The target is a DUF4065 domain-containing protein from Methanobrevibacter.

Target sequence: MSFKLSAKDFVLLLLNSDNQKPIKGNLFIQKEMFLIVEEVWPELKEELQFKAYDYGPYSHVLVNILKELCKDFLVNFEDSEGNIYSITKQGQMYLEDIEFPEGIEKKVNNLKVGSNKLGYKGLLRYVYFSYPEFTINSKIKDEVLGE

Starting minibinder: MEEAYRRLEEASESPDGVAPFDPDLRELLENNSFIKNKRYGTYAAQLPNGDAVIVRATEDRVTILSVVRQ

This is the structural model for those sequences.
Amino acid sequence: MSFKLSAKDFVLLLLNSDNQKPIKGNLFIQKEMFLIVEEVWPELKEELQFKAYDYGPYSHVLVNILKELCKDFLVNFEDSEGNIYSITKQGQMYLEDIEFPEGIEKKVNNLKVGSNKLGYKGLLRYVYFSYPEFTINSKIKDEVLGE
Amino acid sequence: MEEAYRRLEEASESPDGVAPFDPDLRELLENNSFIKNKRYGTYAAQLPNGDAVIVRATEDRVTILSVVRQ
């Protein structure tokens, strides 16, 4: 029997990873969750329904999930300096009741650390190099893949 | 393994951005990358000097696609 984990569970895990550093930017968290789907927990693919949009892979379902997590006080959202997401104490308590398979928490942590070291431009370049099928509608492909 | 890191760092600084893809470099990328896509052979890893790199590995070479200075 595989673990029954949801996109909400992985959003909370991501926000709790790397010493709970906040994630700045709607597009940044979109690309991090996309990589979780493709490289960590493929079973999220049906739930999140990432599609190729004008800035690469994007999930409208994830937008709604983030809003729900905020409504439930599990995630904090701050718009004054960009779109900044962070986990709350309640979100941390929720996460304590969730069992992740061995190695998954480390993979998500490494993904978050690596994404932060790449920055948004680097992360987007990685996504475009690694998932060309998600770049077919991109309005910025040449800019991203160039210098 | 430390020799493989050195070769990757040297490639990141060269105009061609290419190194041979041998067993030691394969092991380094498989075990030490932050994120990887085996289908297209892309990896993101940190160099000893602290920089992050995005590389593409084929059967015989590693090509530096991006270097992000820290």

None of these binders has been made or tested, so every structure and outcome here is a prediction.

## Variant 1: strands 2 and 4

Problem: What does I35->F/K36->E/I54->K do to the starting binder, our first template?

Solution: It ranks far lower, and the model cannot place it reliably. In the template, I35 rests against the target's L111 and Y126, and the K36 backbone hydrogen-bonds to target E39 and Y126. On strand 4, I54 lies against target L118, G122, R125 and Y126. A lysine there would bring charge into a largely nonpolar patch beside an arginine. That is a plausible culprit, though the three mutations cannot be separated.

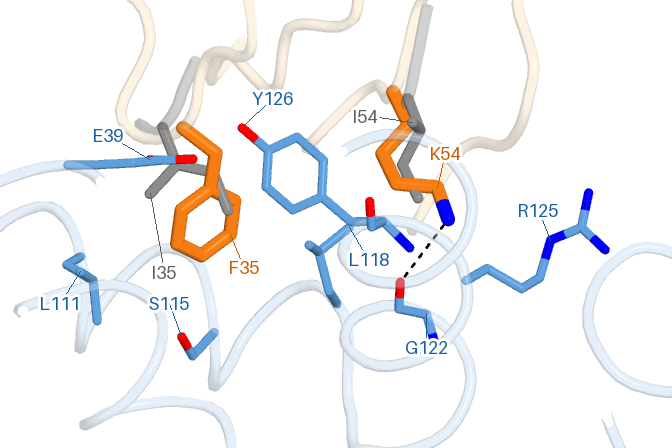
I35->F and I54->K near target L111, L118, R125 and Y126, with old side chains gray, new ones orange and target residues blue. Only one of the repeated predictions is pictured each time, with dashes for its possible hydrogen bonds; the discussion ignores those that don't recur across predictions.

## Variant 2: tyrosine at 36

Problem: How does K36->Y fare alone?

Solution: Its rank is about the same, so the template stays. Tyrosine keeps the backbone hydrogen bonds to the target's E39 and Y126, and binder N37 picks up packing against target Y131. Position 36 seems to work through its main chain, which the swap leaves intact.

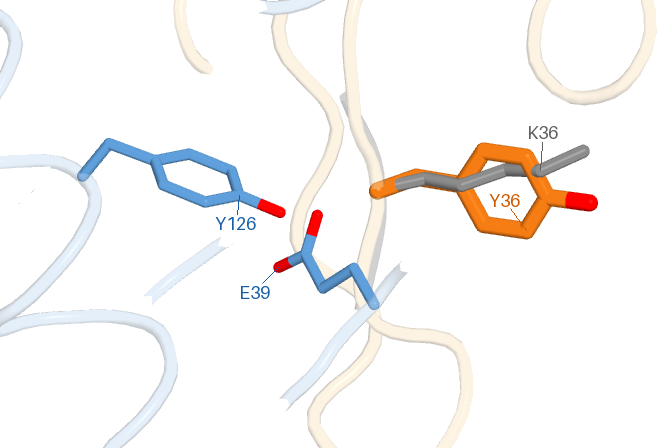
K36->Y beside target E39 and Y126.

## Variant 3: three ring side chains

Problem: What comes of F34->Y/K36->H/Q46->W, on strands 2 and 3?

Solution: By the model, this variant is less likely to bind. F34 touches the target's G114 and K117, whereas Y34 keeps only G114. H36 retains the backbone bond to target Y126 but loses the one to E39. W46 meets target K117 as glutamine does, but binder A52 loses that contact. The thinner packing around K117 may contribute, although no single mutation can be blamed.

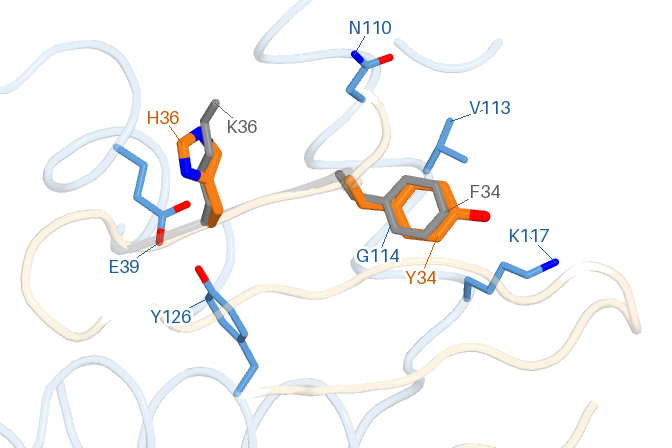
F34->Y and K36->H with target E39, G114, K117 and Y126.

## Variant 4: leucine at 35

Problem: Does it matter if I35->L swaps a strand 2 side chain for its isomer?

Solution: The variant ranks far higher and becomes the template. Leucine keeps the contacts with the target's L111 and Y126 and also reaches target L35 and E39. Next door, binder F34 trades target K117 for N110 and L118. Leucine branches farther from the backbone than isoleucine, which probably lets it fit deeper into this mostly hydrophobic pocket between helices.

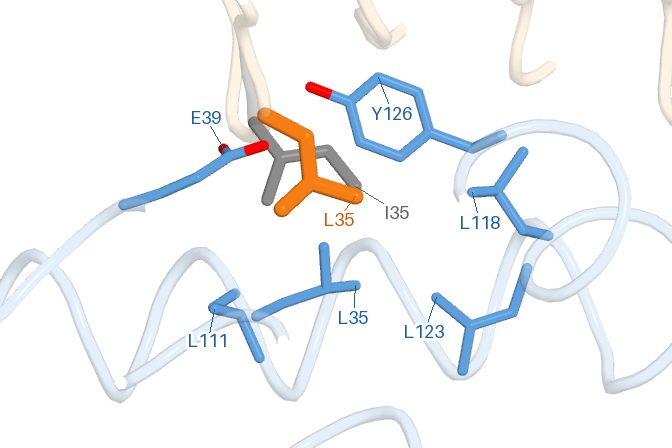
I35->L among target L35, E39, L111 and Y126.

## Variant 5: a hydroxyl at 34

Problem: On the new template, what is the effect of F34->Y?

Solution: It ranks lower. Phenylalanine lies against the target's N110, G114 and L118, while tyrosine gives up L118 for V113. Other packing goes too: binder L35 with target E39, binder A52 with target L118, and binder Q70 with target K117. The hydroxyl makes no predicted hydrogen bond, and it may shift the ring enough to loosen its neighbors.

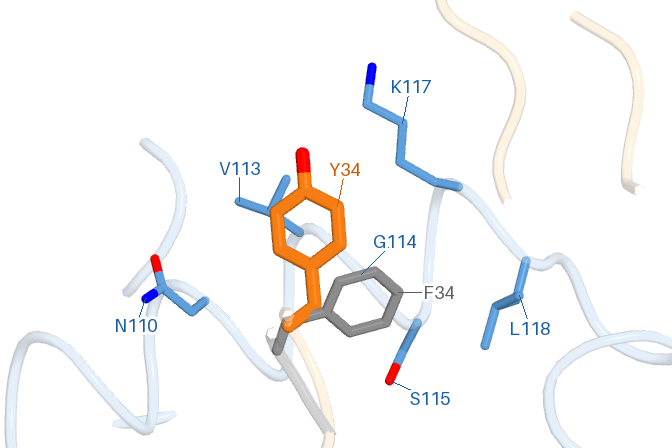
F34->Y near target N110, V113, G114 and L118.

## Variant 6: positions 35, 40 and 46

Problem: Where does L35->F/Y40->N/Q46->E land?

Solution: It ranks about level with the template, which is kept. F35 holds leucine's contacts and adds the target's G114, S115, L118 and L123. In the loop, N40 replaces tyrosine's packing on target P132 with hydrogen bonds to the backbone of F129 and S130. E46 forms a salt bridge with target K117. However, binder N37 loses its hydrogen bond to target Y131, and binder F34 trades N110 and L118 for K117. Gains and losses may cancel.

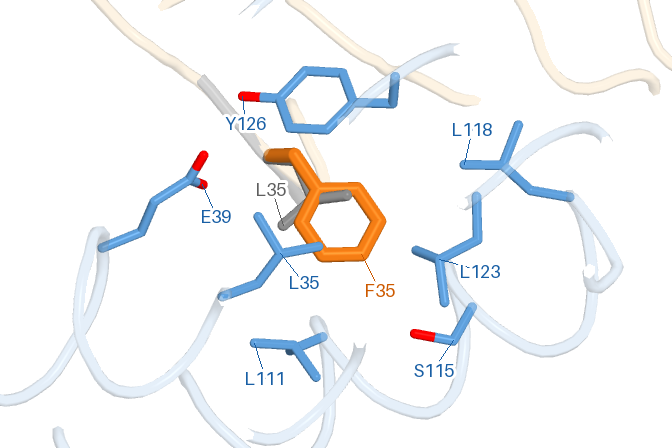
L35->F surrounded by target L35, L111, S115, L118, L123 and Y126.

## Variant 7: two alanines and an arginine

Problem: How does the binder respond to F34->A/L35->R/G50->A?

Solution: The model finds it much less likely to bind and gives no dependable complex. Alanine removes the ring that covers the target's N110, G114 and L118, and arginine puts a charge in the pocket lined by target L35, L111 and Y126. Either could be costly. G50, on strand 4, only grazes target K117, so its part is unclear.

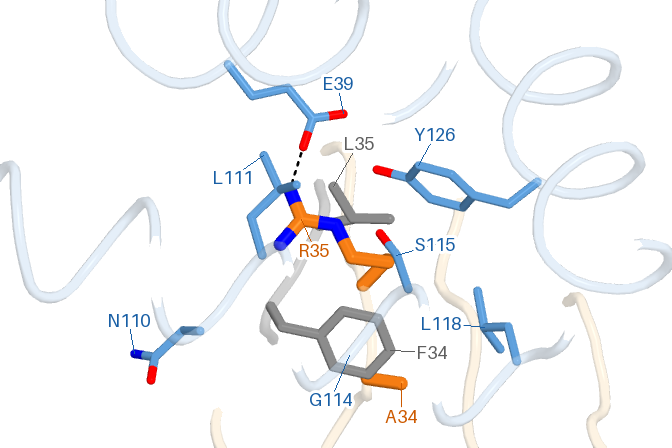
L35->R and F34->A with target N110, L111, G114, L118 and Y126.

## Variant 8: across three strands

Problem: What happens with K36->Y/A44->F/L65->N?

Solution: Its rank falls steeply, and no trustworthy pose emerges. K36->Y is neutral on the earlier template, so suspicion falls on the other two. A44, on strand 3, sits against the target's Y126 in the starting design, where a phenyl ring may not fit. L65, on strand 5, packs against target F129 and bonds to R125 through its backbone. Asparagine would be a poor substitute for that nonpolar packing.

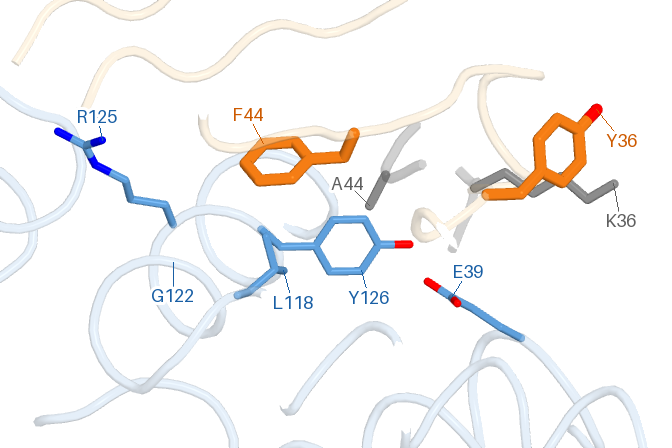
A44->F and K36->Y near target E39, R125 and Y126.

## Variant 9: isoleucine at 68

Problem: What does one extra carbon on strand 5, V68->I, change?

Solution: The ranking hardly moves, and valine stays. Both side chains touch the target's L118, although binder A52 loses its own contact with L118 in the variant. The extra carbon finds no new partner, so either branched residue seems adequate.

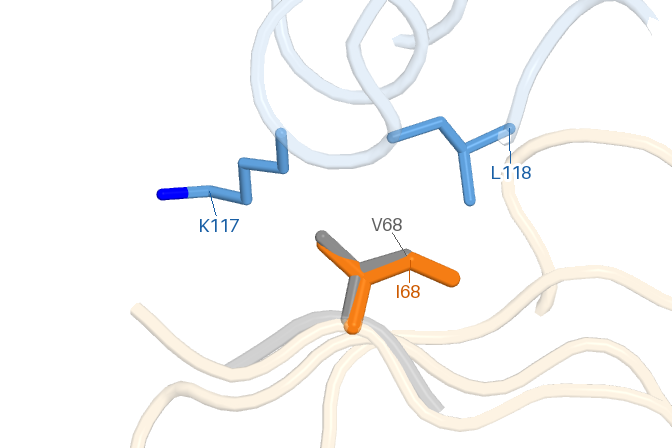
V68->I beside target K117 and L118.

## Variant 10: positions 34, 35 and 52

Problem: What is the result of F34->M/L35->Y/A52->E?

Solution: This one ranks far below the template, with its placement left uncertain. Methionine replaces the flat ring over the target's G114 with a flexible chain, and tyrosine brings a hydroxyl to the pocket at target L111. On strand 4, glutamate puts bulk and charge where A52 fits against target K117 and L118. Any of these could disturb the fit.

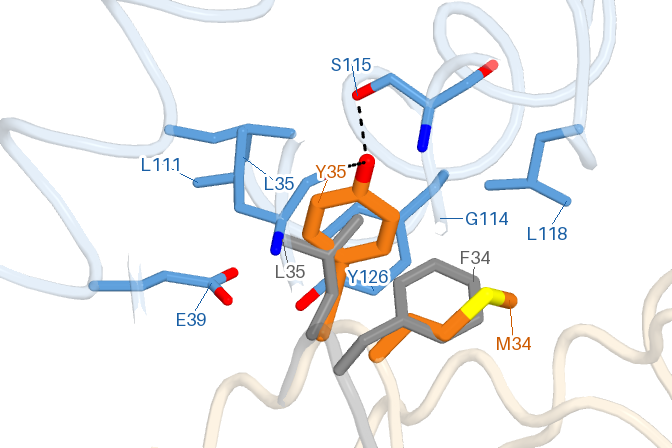
L35->Y and F34->M with target L35, L111, G114, L118 and Y126.

## Variant 11: aromatics at 36, 40 and 56

Problem: How does K36->W/Y40->F/R56->Y compare with the template?

Solution: It is far less likely to bind, by the model. W36 keeps the backbone bonds to the target's E39 and Y126, and F40 keeps target P132 while adding S130. On strand 4, R56 hydrogen-bonds to the backbone of target F129, but Y56 makes no lasting contact. Binder S66 also loses its bond to target R125. These modest changes do not readily explain so large a drop.

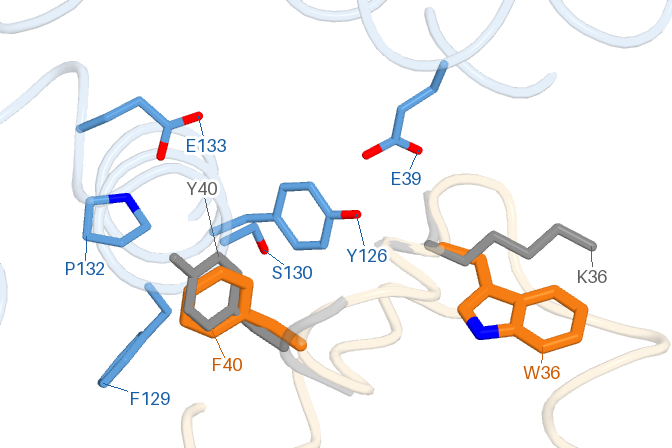
Y40->F and K36->W with target E39, Y126, S130 and P132.

## Variant 12: isoleucine at 36

Problem: What about K36->I by itself?

Solution: The model sees little difference, and lysine stays. The backbone bonds to the target's E39 and Y126 survive, again suggesting that this side chain has some freedom.

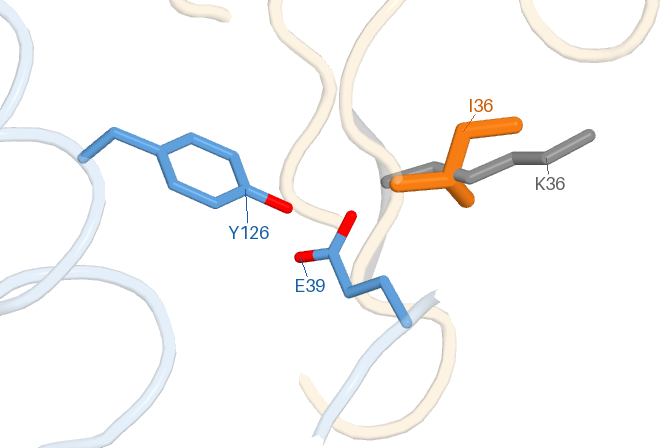
K36->I next to target E39 and Y126.

## Variant 13: positions 35, 56 and 66

Problem: What follows from L35->F/R56->M/S66->G?

Solution: It ranks higher, and all three mutations enter the template. F35 again extends leucine's contacts to the target's G114, S115, L118 and L123. M56 and G66 give up the hydrogen bonds to target F129 and R125 and only brush those residues. Fuller packing in the pocket is an appealing explanation, but F35 also appears in the neutral variant 6, so the credit belongs to the combination. The two lost bonds look dispensable here, making them a doubtful explanation for variant 11.

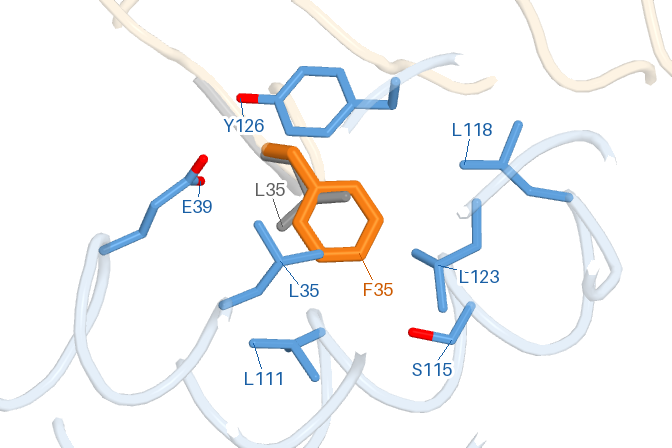
L35->F amid target L35, E39, L111, S115, L118, L123 and Y126.

## Variant 14: arginine in the loop

Problem: How does Y40->R affect this template?

Solution: The two rank about equally, so tyrosine remains. Arginine preserves the packing against the target's S130 and P132 and adds a hydrogen bond to the backbone of F129. Meanwhile, binder N37 loses its bond to target Y131, which may offset the gain.

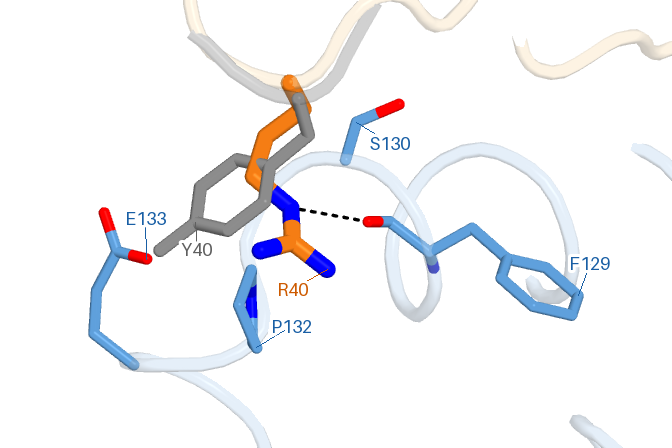
Y40->R near target F129, S130 and P132.

## Variant 15: tyrosine next to F35

Problem: With phenylalanine at 35, what does F34->Y do?

Solution: The model rates it less likely to bind. Tyrosine keeps the target's V113, G114 and K117 but loses N110. Binder F35 slips away from target E39 and S115, and binder Q46 from target K117. As in variant 5, the hydroxyl appears to unsettle nearby packing.

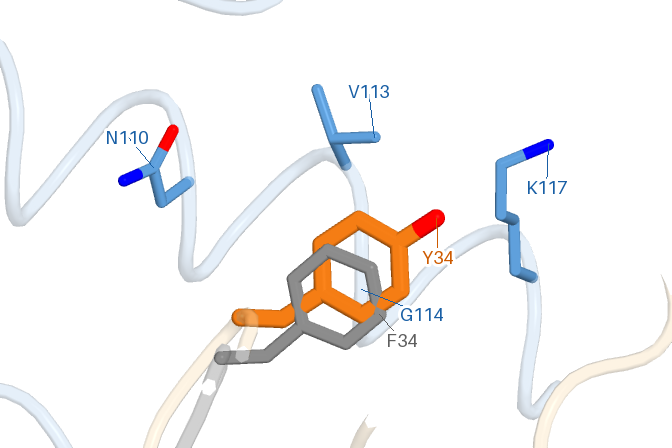
F34->Y beside target N110, V113, G114 and K117.

## Variant 16: positions 35, 37 and 42

Problem: What does F35->L/N37->A/T42->V do?

Solution: It ranks much lower and has no convincing pose. In the template, N37 hydrogen-bonds to the target's Y126, S130 and Y131, and T42, on strand 3, bonds to S130. Alanine and valine cannot make side-chain hydrogen bonds. Since leucine at 35 serves well in variant 4, losing these polar groups is the likelier cause, though neither is tested alone.

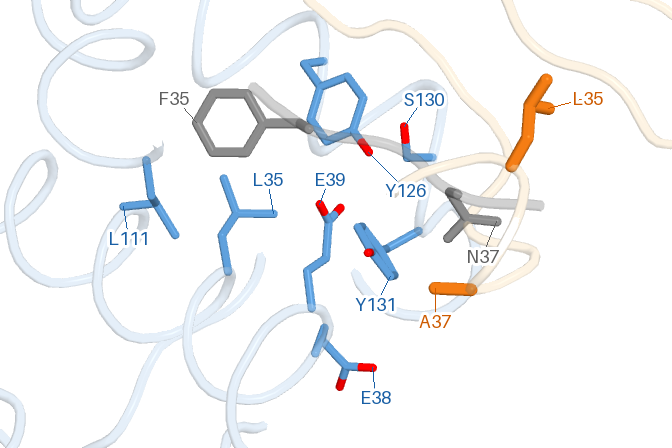
F35->L and N37->A, laid onto the template's pose, with target L35, L111, Y126, S130 and Y131.

## What the target wants

The best design is variant 13, which carries I35->F/R56->M/S66->G relative to the start and ranks far above it.

Final sequence: MEEAYRRLEEASESPDGVAPFDPDLRELLENNSFFKNKRYGTYAAQLPNGDAVIVMATEDRVTILGVVRQ

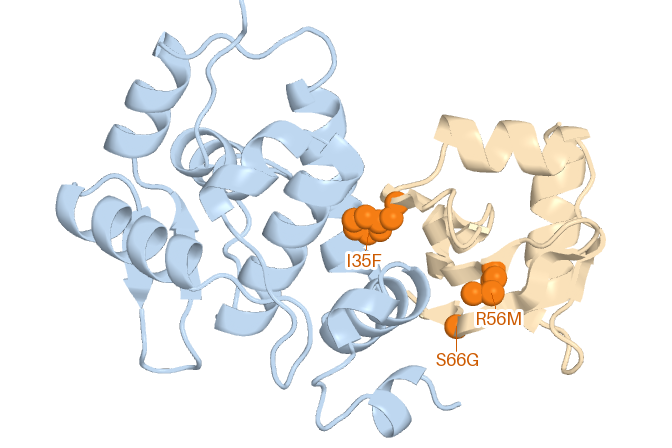
The final complex, with the target pale blue, the binder pale orange and the side chains that differ from the start as orange spheres.

The predictions favor a binder sheet laid against the target's helices, anchored by strand 2. Position 35 needs a hydrophobic side chain that reaches into the pocket of target L35, L111 and Y126: leucine clearly beats isoleucine, and phenylalanine features in the best combination. Position 34, over target G114, favors phenylalanine over tyrosine. Position 36 contributes backbone bonds and accepts lysine, tyrosine or isoleucine.

On evidence from combined mutations, the model also favors keeping binder N37 and T42 polar near target S130, I54 and L65 nonpolar against target L118 and F129, and A44 and A52 small. There is more latitude at 40 and 68, and the hydrogen bonds from 56 and 66 appear optional. Avoid a hydroxyl on the ring at 34, and be wary of charge at 35, 52 or 54, which appears only in variants predicted to bind far less well.